Researcher: The target is a RuvC-like resolvase, and the site spans several helices with neighbouring strands and loops. The design is a helical minibinder of 93 residues.

Target sequence: MKIDCIIGIDPGASGGIAIWRPNHVLKVVKMPKDLKALKEFLEYYKEVCEPIVFIEKLNVRPDDVSVSGGAANMGKLYRIQKMLQNFEQLKATIEFLEIPFILVNPMKWQSELKLRIKIKGKKEEKAERKNRYKSIAGQLYPDVKPTLWSCDATLIMHFGRYIIQNNQNWVLENLPRQMHNRLF

Starting binder: GFSSEELAEFLEKLANAAKSFKGTIKEQFDLLLKIASEEKKLSESQKYIVLNIILMYMALDEGVDPDEIFEWIKIAAKKVGVDEEKLRRMIFN

Modelled complex:
């Protein structure tokens, strides 16, 4: 396989990017603050390796629509519009750089890695799940200190490694035909 | 179908409904589906976007396990009038 760089992106406001390459220490960074920084970041990896990107699909949550008193009264609509815009800009940047990428639903990467658990008589609270995911990411990548902000990007990247090794047909089904030659 | 601004406003309506709801998780799910099913301006593609957001909210924020989400996909597809298999692929494939 030509791909030698697996990138996982958690595009949320507190998200990040995880980059795995053979014989390199796992790199985890926060989402770049603007489009120029994002483009430069991705251009670097396109120049030094053959990357594929796995990006979590956009999710809107109730807490994402809360308007803080300082943000102005247009904050409700602005926040969701900004989230939609930022996500489209991320996709467009990767497309312009001609980097292969796959959008991954949270349920897909969590289920495929068998990360969801059933607790008898109780649902797992979101904070508890995030701490457990942080612990799992640290076990998988012990050379990098696990954090709550980086664990999802790390696990999305790990999903990319797993699925490329174990189900290449799924990878091909989720890429445009013109990108299939990049994998062989 | 909705413009980008109208869709954002509709998603805010759903999120506010979810945030303010008092009741069981299943009742909350039924409320969100009702709001989506009654909105006539949603295009077919927008229905899939909205249902993905609702189902991921149930799975991620309310903690509904994957086995229940699998069944709730059937309920959602029937209530809003979209193809069940396409929605399931969107969630799990």
């Amino acid at each position: 396989m030509k791909i030698d760089c697996i990138i996982g992106i958690d595009p949320g406001a507190s998200g990040g990017i995880a980059i795995w390459r053979p014989n390199h220490v796992l790199k985890v960074v926060k989402m770049p603050k603007d489009l120029k920084a994002l483009k430069e970041f991705l251009e670097y990896y396109k120049e030094v390796c053959e990357p594929i990107v796995f990006i979590e699909k956009l999710n809107v949550r109730p807490d994402d629509v809360s308007v803080s008193g300082g943000a102005a009264n247009m904050g409700k609509l602005y926040r969701i519009q900004k989230m939609l815009q930022n996500f489209e800009q991320l996709k467009a940047t990767i497309e312009f750089l001609e980097i292969p990428f796959i959008l991954v639903n949270p349920m897909k990467w969590q289920s495929e890695l068998k990360l969801r658990i059933k607790i008898k008589g109780k649902k797992e609270e979101k904070a508890e799940r995030k701490n457990r995911y942080k612990s799992i990411a640290g076990q998988l990548y012990p050379d990098v200190k696990p954090t709550l902000w980086s664990c999802d990007a790390t696990l999305i990247m790990h999903f990319g490694r797993y699925i490329i090794q174990n189900n290449q047909n799924w990878v091909l089904e989720n890429l445009p035909r013109q990108m299939h030659n990049r994998l062989f | 179908g909705f413009s980008s601004e109208e869709l954002a406003e509709f998603l805010e309506k759903l999120a506010n409904a979810a945030k303010s709801f008092k009741g069981t998780i299943k009742e909350q799910f039924d409320l969100l589906l009702k709001i989506a099913s009654e909105e006539k301006k949603l295009s077919e593609s927008q229905k899939y976007i909205v249902l993905n957001i609702i189902l991921m909210y149930m799975a991620l924020d309310e903690g509904v396990d994957p086995d229940e989400i699998f069944e709730w996909i059937k309920i959602a597809a029937k209530k809003v009038g979209v193809d069940e298999e396409k929605l399931r692929r969107m969630i799990f494939n």

Modeller: Every statement here about structure or binding rests on computation, not experiment. Each variant is built on the reference, the best design so far, and compared with it.

Researcher: What does L60P do in binder helix 3?

Modeller: It ranks far lower. L60 rests against target P106, and its backbone hydrogen-bonds to target R129. With proline there is no reliable binding pose, plausibly because proline lacks an amide hydrogen and distorts the helix.

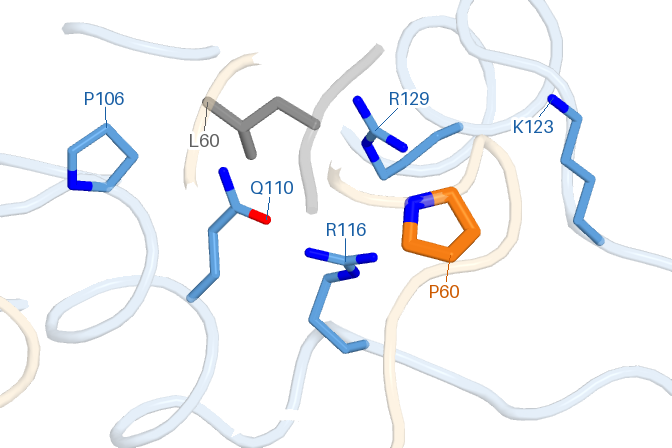
Binder substitution L60P near target P106 and R129, with the old side chain gray, the new one orange and target residues blue. In every panel, a dashed line is a polar contact in that particular model; some don't hold up in repeat predictions, and the text doesn't count them.

Researcher: And D61M, next door?

Modeller: That variant is predicted to bind far more weakly. D61 lies against target R61 and forms a salt bridge with target K126. Methionine has no charge to offer these basic residues, which may explain why the binder's placement becomes uncertain.

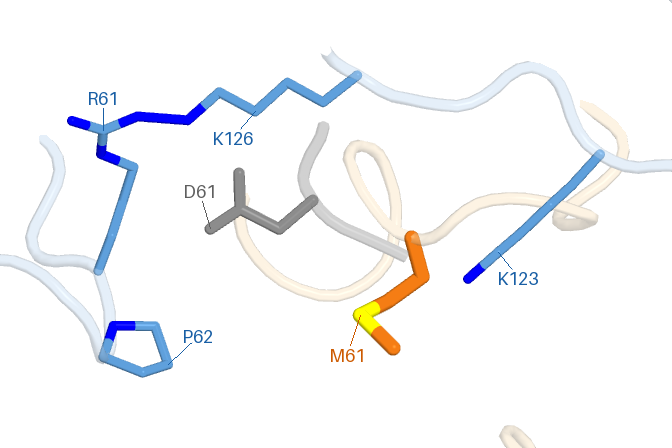
D61M beside target R61 and K126.

Researcher: What about D61E, with N93E at the C-terminus?

Modeller: The pair ranks far worse, with no dependable pose. Glutamate keeps the charge that pairs with target K126 but reaches further. N93 only grazes target K108, W170 and N174, and its replacement adds a charge. Either substitution could be responsible.

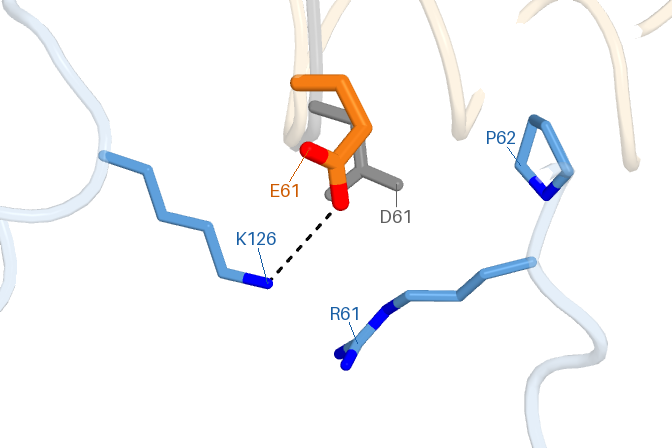
D61E near target R61, P62 and K126.

Researcher: How do N52Y and Y57I fare in helix 3?

Modeller: They rank much lower. In the reference, N52 hydrogen-bonds to target N105, and Y57 leans on target P62. A small amide becomes a bulky ring, while a ring suited to proline becomes a branched chain. The complex is too uncertain to separate their effects.

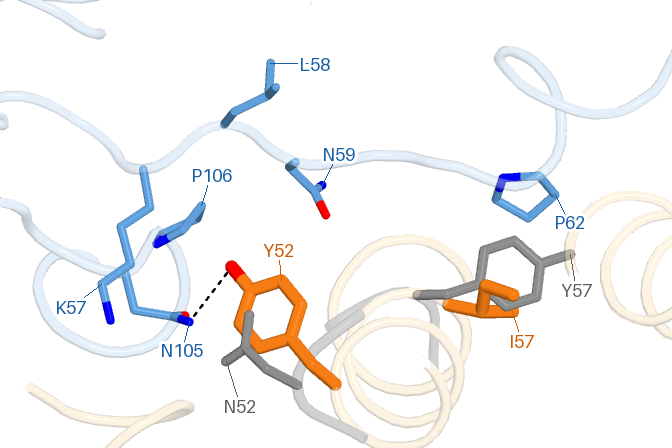
N52Y and Y57I with target N59, P62 and N105.

Researcher: And S4E in helix 1, with D65E in the loop after helix 3?

Modeller: Predicted binding is far weaker. S4 scarcely reaches target L84, whereas D65 makes a salt bridge with target K118. The longer acid might misalign that bridge, or the new charge might be unwelcome, but no trustworthy pose emerges to settle it.

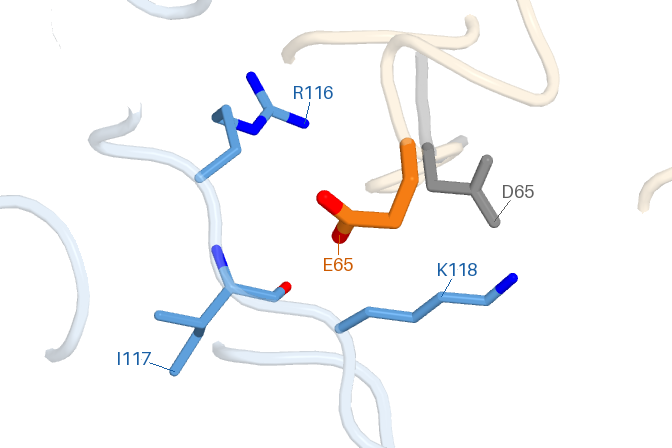
D65E alongside target R116, I117 and K118.

Researcher: What happens with K19I in helix 1?

Modeller: It ranks far worse. K19 touches target P62 in the reference. Isoleucine is shorter, branched and uncharged, and with it the binder has no well-defined placement.

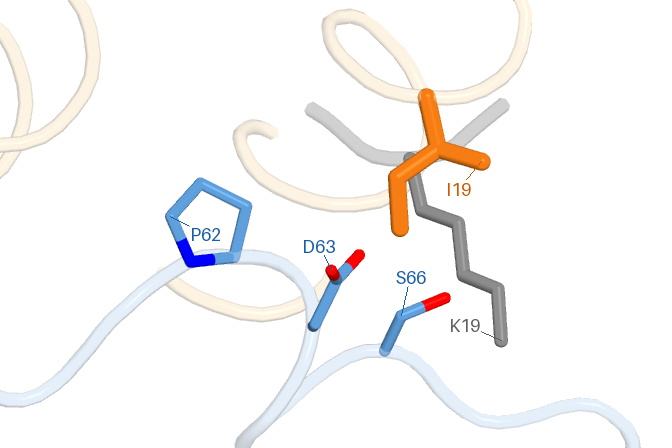
K19I near target P62, D63 and S66.

Researcher: And K19W?

Modeller: This also ranks far lower, again without a reliable pose. Both hydrophobic replacements fare poorly, so lysine's charge or flexibility may matter near target D63. Its contact with target P62 does not explain the result alone.

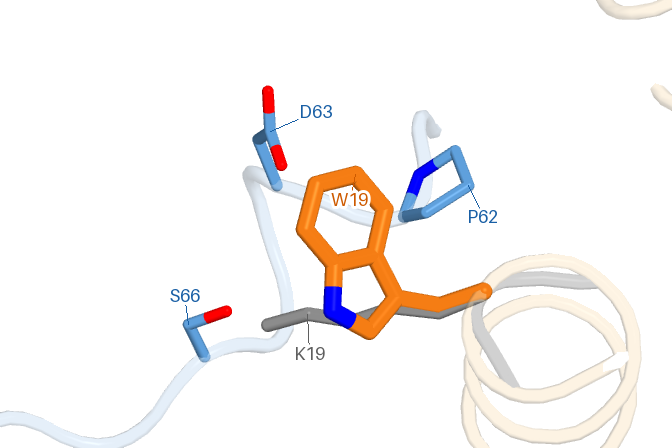
K19W near target P62, D63 and S66.

Researcher: What about E12M in helix 1 with I53F in helix 3?

Modeller: This variant is predicted to bind far more tightly and becomes the reference. E12 touches target V65, while M12 also reaches target N73, K76 and L77. I53 meets only target V60, while F53 spreads across target V60, R61 and P62, a stretch that may suit a broad ring.

Elsewhere, binder N52 switches its hydrogen bond from target N105 to N59, and binder A15 moves from target V65 to P62. Binder A59 gains target M107, and binder A8 loses target Q81. Wider packing probably helps, but neither substitution is isolated.

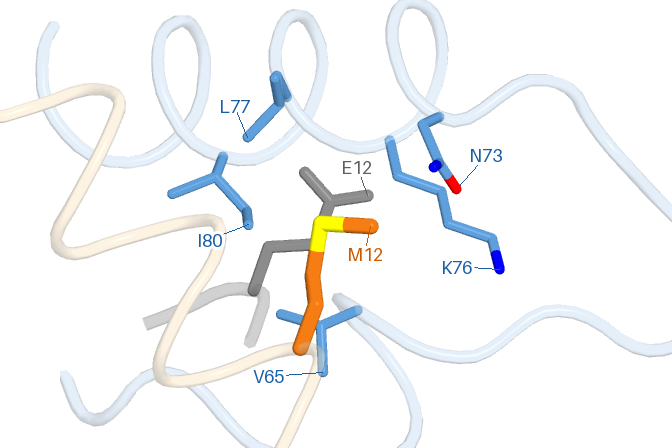
E12M among target V65, N73, K76 and L77.

Researcher: How does F53I do, together with I91R in helix 5?

Modeller: It ranks far worse, and its pose is unresolved. The ring covering target V60 to P62 is gone, and a charged side chain replaces the isoleucine against target M107. Either loss of nonpolar packing could matter.

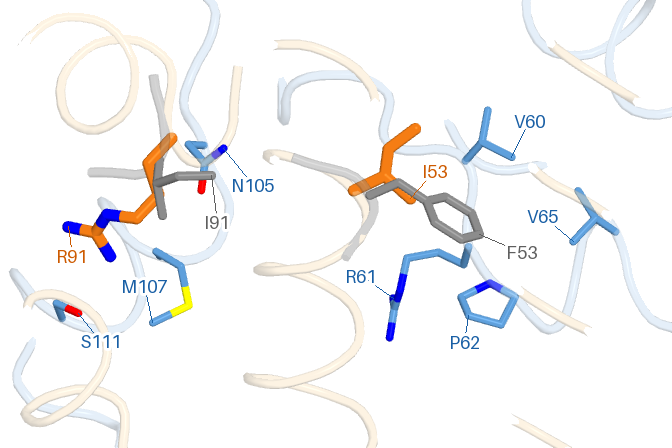
F53I and I91R with target V60, P62 and M107.

Researcher: And A8V in helix 1?

Modeller: That ranks higher and is carried forward. A8 only brushes target L77 and I80, whereas valine sits against I80, and binder L11 gains contact with target V65. The extra methyl groups seem to fill a hydrophobic gap.

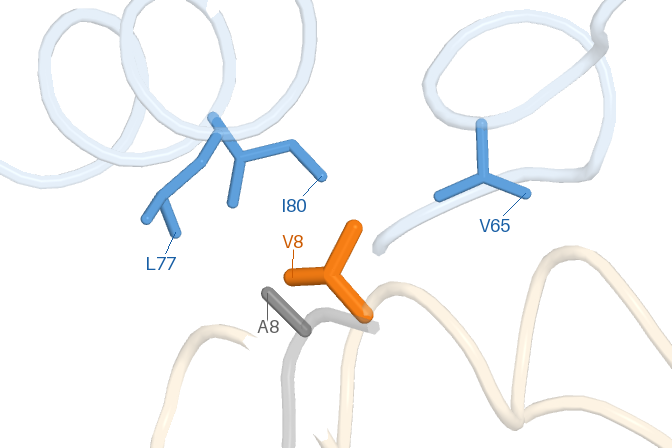
A8V near target V65, L77 and I80.

Researcher: What does F92A do in helix 5?

Modeller: It is predicted to bind more weakly. F92 lies against target M107, but alanine merely skims target K108. Binder I69 and F70 pick up contacts with M107, apparently without making up for the ring, a good partner for methionine.

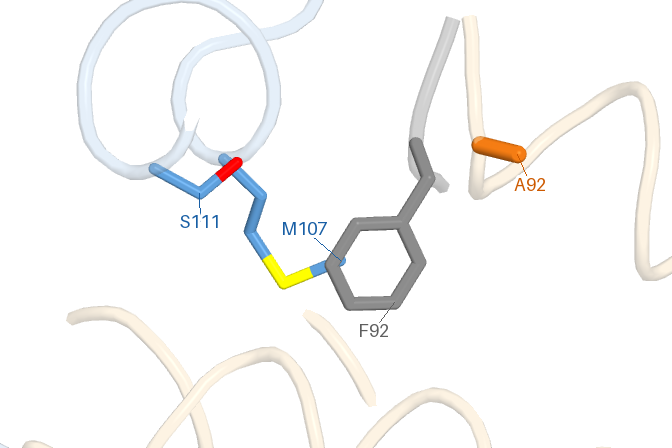
F92A beside target M107 and S111.

Researcher: What about S4M and M12E, both in helix 1?

Modeller: The pair ranks better and becomes the reference. S4 by now touches target L77, and M4 extends that to target I80 and Q81. M12 contacts target V67 and K76, while the restored glutamate meets target V65 and forms a salt bridge with K76. Binder E5 also gains target L77, and binder N93 gains a backbone hydrogen bond with target K57. The benefit could come from packing, charge pairing or both.

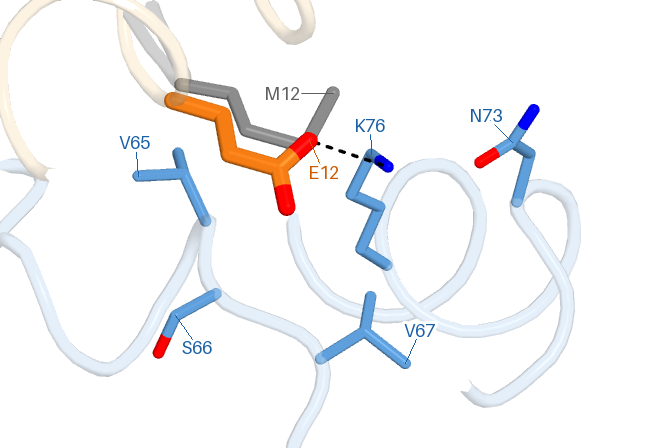
M12E among target V65, V67 and K76.

Researcher: And G63K with V64D, in the loop after helix 3?

Modeller: They rank far lower, with no credible pose. G63 sits at the fringe of target R116 and R129, and V64 makes a backbone hydrogen bond with R116. Losing glycine's flexibility, adding lysine near arginines or putting a charge at position 64 might each unsettle this loop.

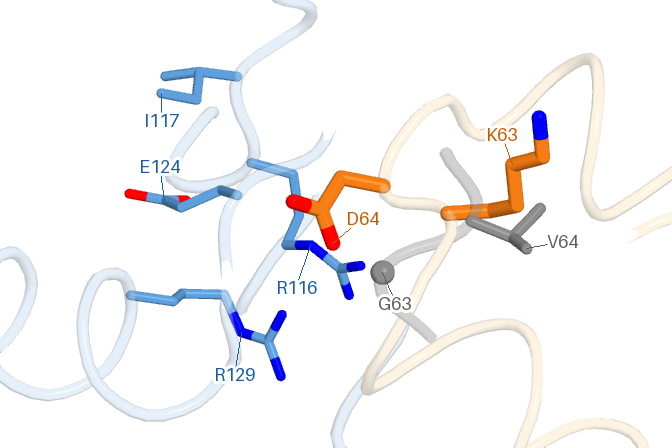
G63K and V64D near target R116 and R129.

Researcher: How do F53V and N93F fare?

Modeller: Much weaker binding is predicted. F53 covers target V60, R61, P62 and V65, but valine hardly reaches V60. N93 hydrogen-bonds to target K57, N105, W170 and N174. F93 touches target W170 and E173, but hydrogen-bonds only to W170, through the backbone. Binder P66 also loses target S111, although binder K19 gains a hydrogen bond to target S66. Both substitutions remove contacts, so both may contribute.

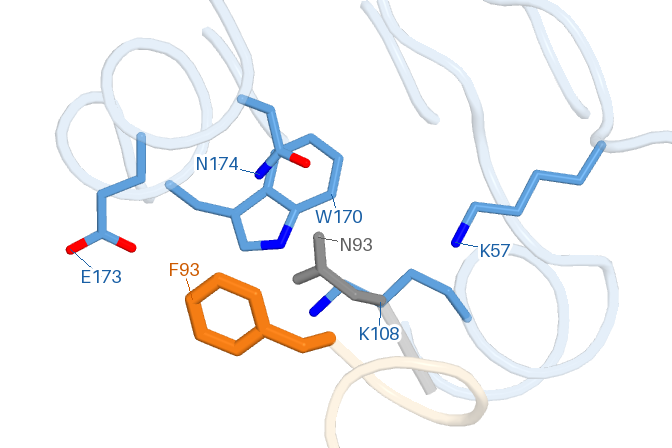
N93F with target K57, W170, E173 and N174.

Researcher: What about M4L with L60I?

Modeller: That variant ranks worse. L4 keeps target L77 and Q81 but misses I80, and binder N93 loses its bond to target K57. Like L60, I60 touches target R61 and makes a backbone hydrogen bond to target R129. Leucine's shorter reach at position 4 is one possible cause, and isoleucine's lower helix preference is another.

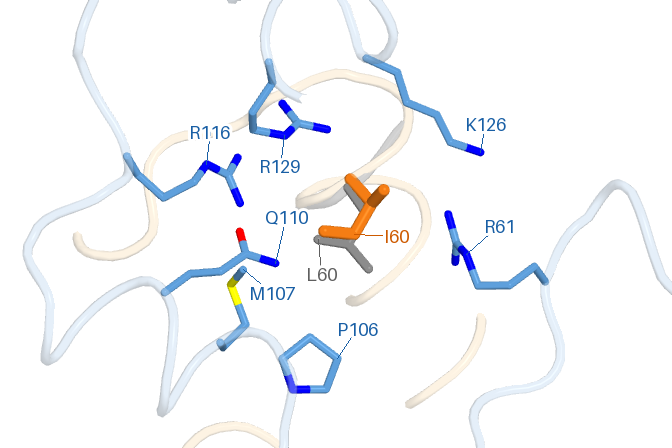
L60I near target R61, P106 and R129.

Researcher: And Y57H with D61L?

Modeller: It is predicted to bind far more weakly. Y57 rests on target P62, and D61 now forms salt bridges with target R61 and K126. Histidine offers a smaller ring and leucine no charge, but with the pose uncertain, neither can be singled out.

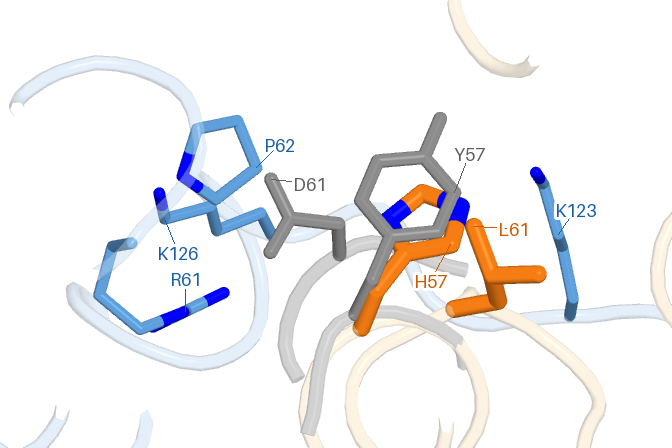
Y57H and D61L beside target R61, P62 and K126.

Researcher: Which design ranks highest overall?

Modeller: The one carrying S4M, A8V and I53F, with glutamate back at position 12. It ranks far better than the start, and its interface is confidently predicted.

Its sequence: GFSMEELVEFLEKLANAAKSFKGTIKEQFDLLLKIASEEKKLSESQKYIVLNFILMYMALDEGVDPDEIFEWIKIAAKKVGVDEEKLRRMIFN

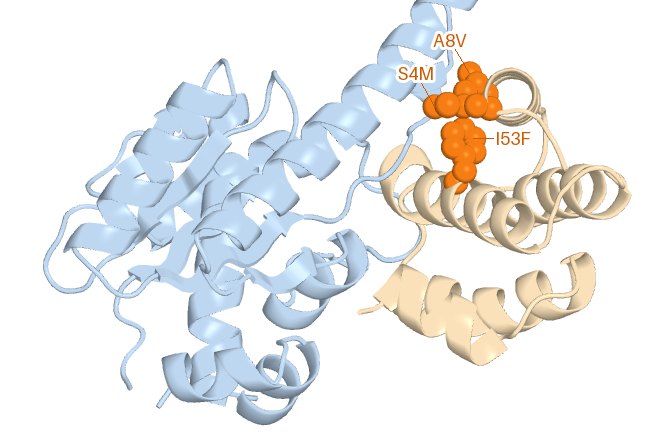
The whole final complex, with the target pale blue, the binder pale orange and side chains that differ from the start as orange spheres.

Researcher: What does this target want from a binder?

Modeller: The predictions favor nonpolar packing on three patches. Binder M4 and V8 cover the target helix around I80. Aromatic binder residues F53 and Y57 lie around target P62. Binder M56, I91 and F92 gather on target M107.

Around these, they favor acids facing basic residues: binder E12, D61, E62 and D65 pair with target K76, K126, K123 and K118 respectively, with D61 also reaching target R61. Binder N52 and N93 supply hydrogen bonds.

They disfavor proline at binder position 60, hydrophobic replacements for K19 or D61, and trimming F92 to alanine. Shrinking F53, charging position 91 and altering G63 and V64 also look unfavorable, though that evidence comes only from paired substitutions.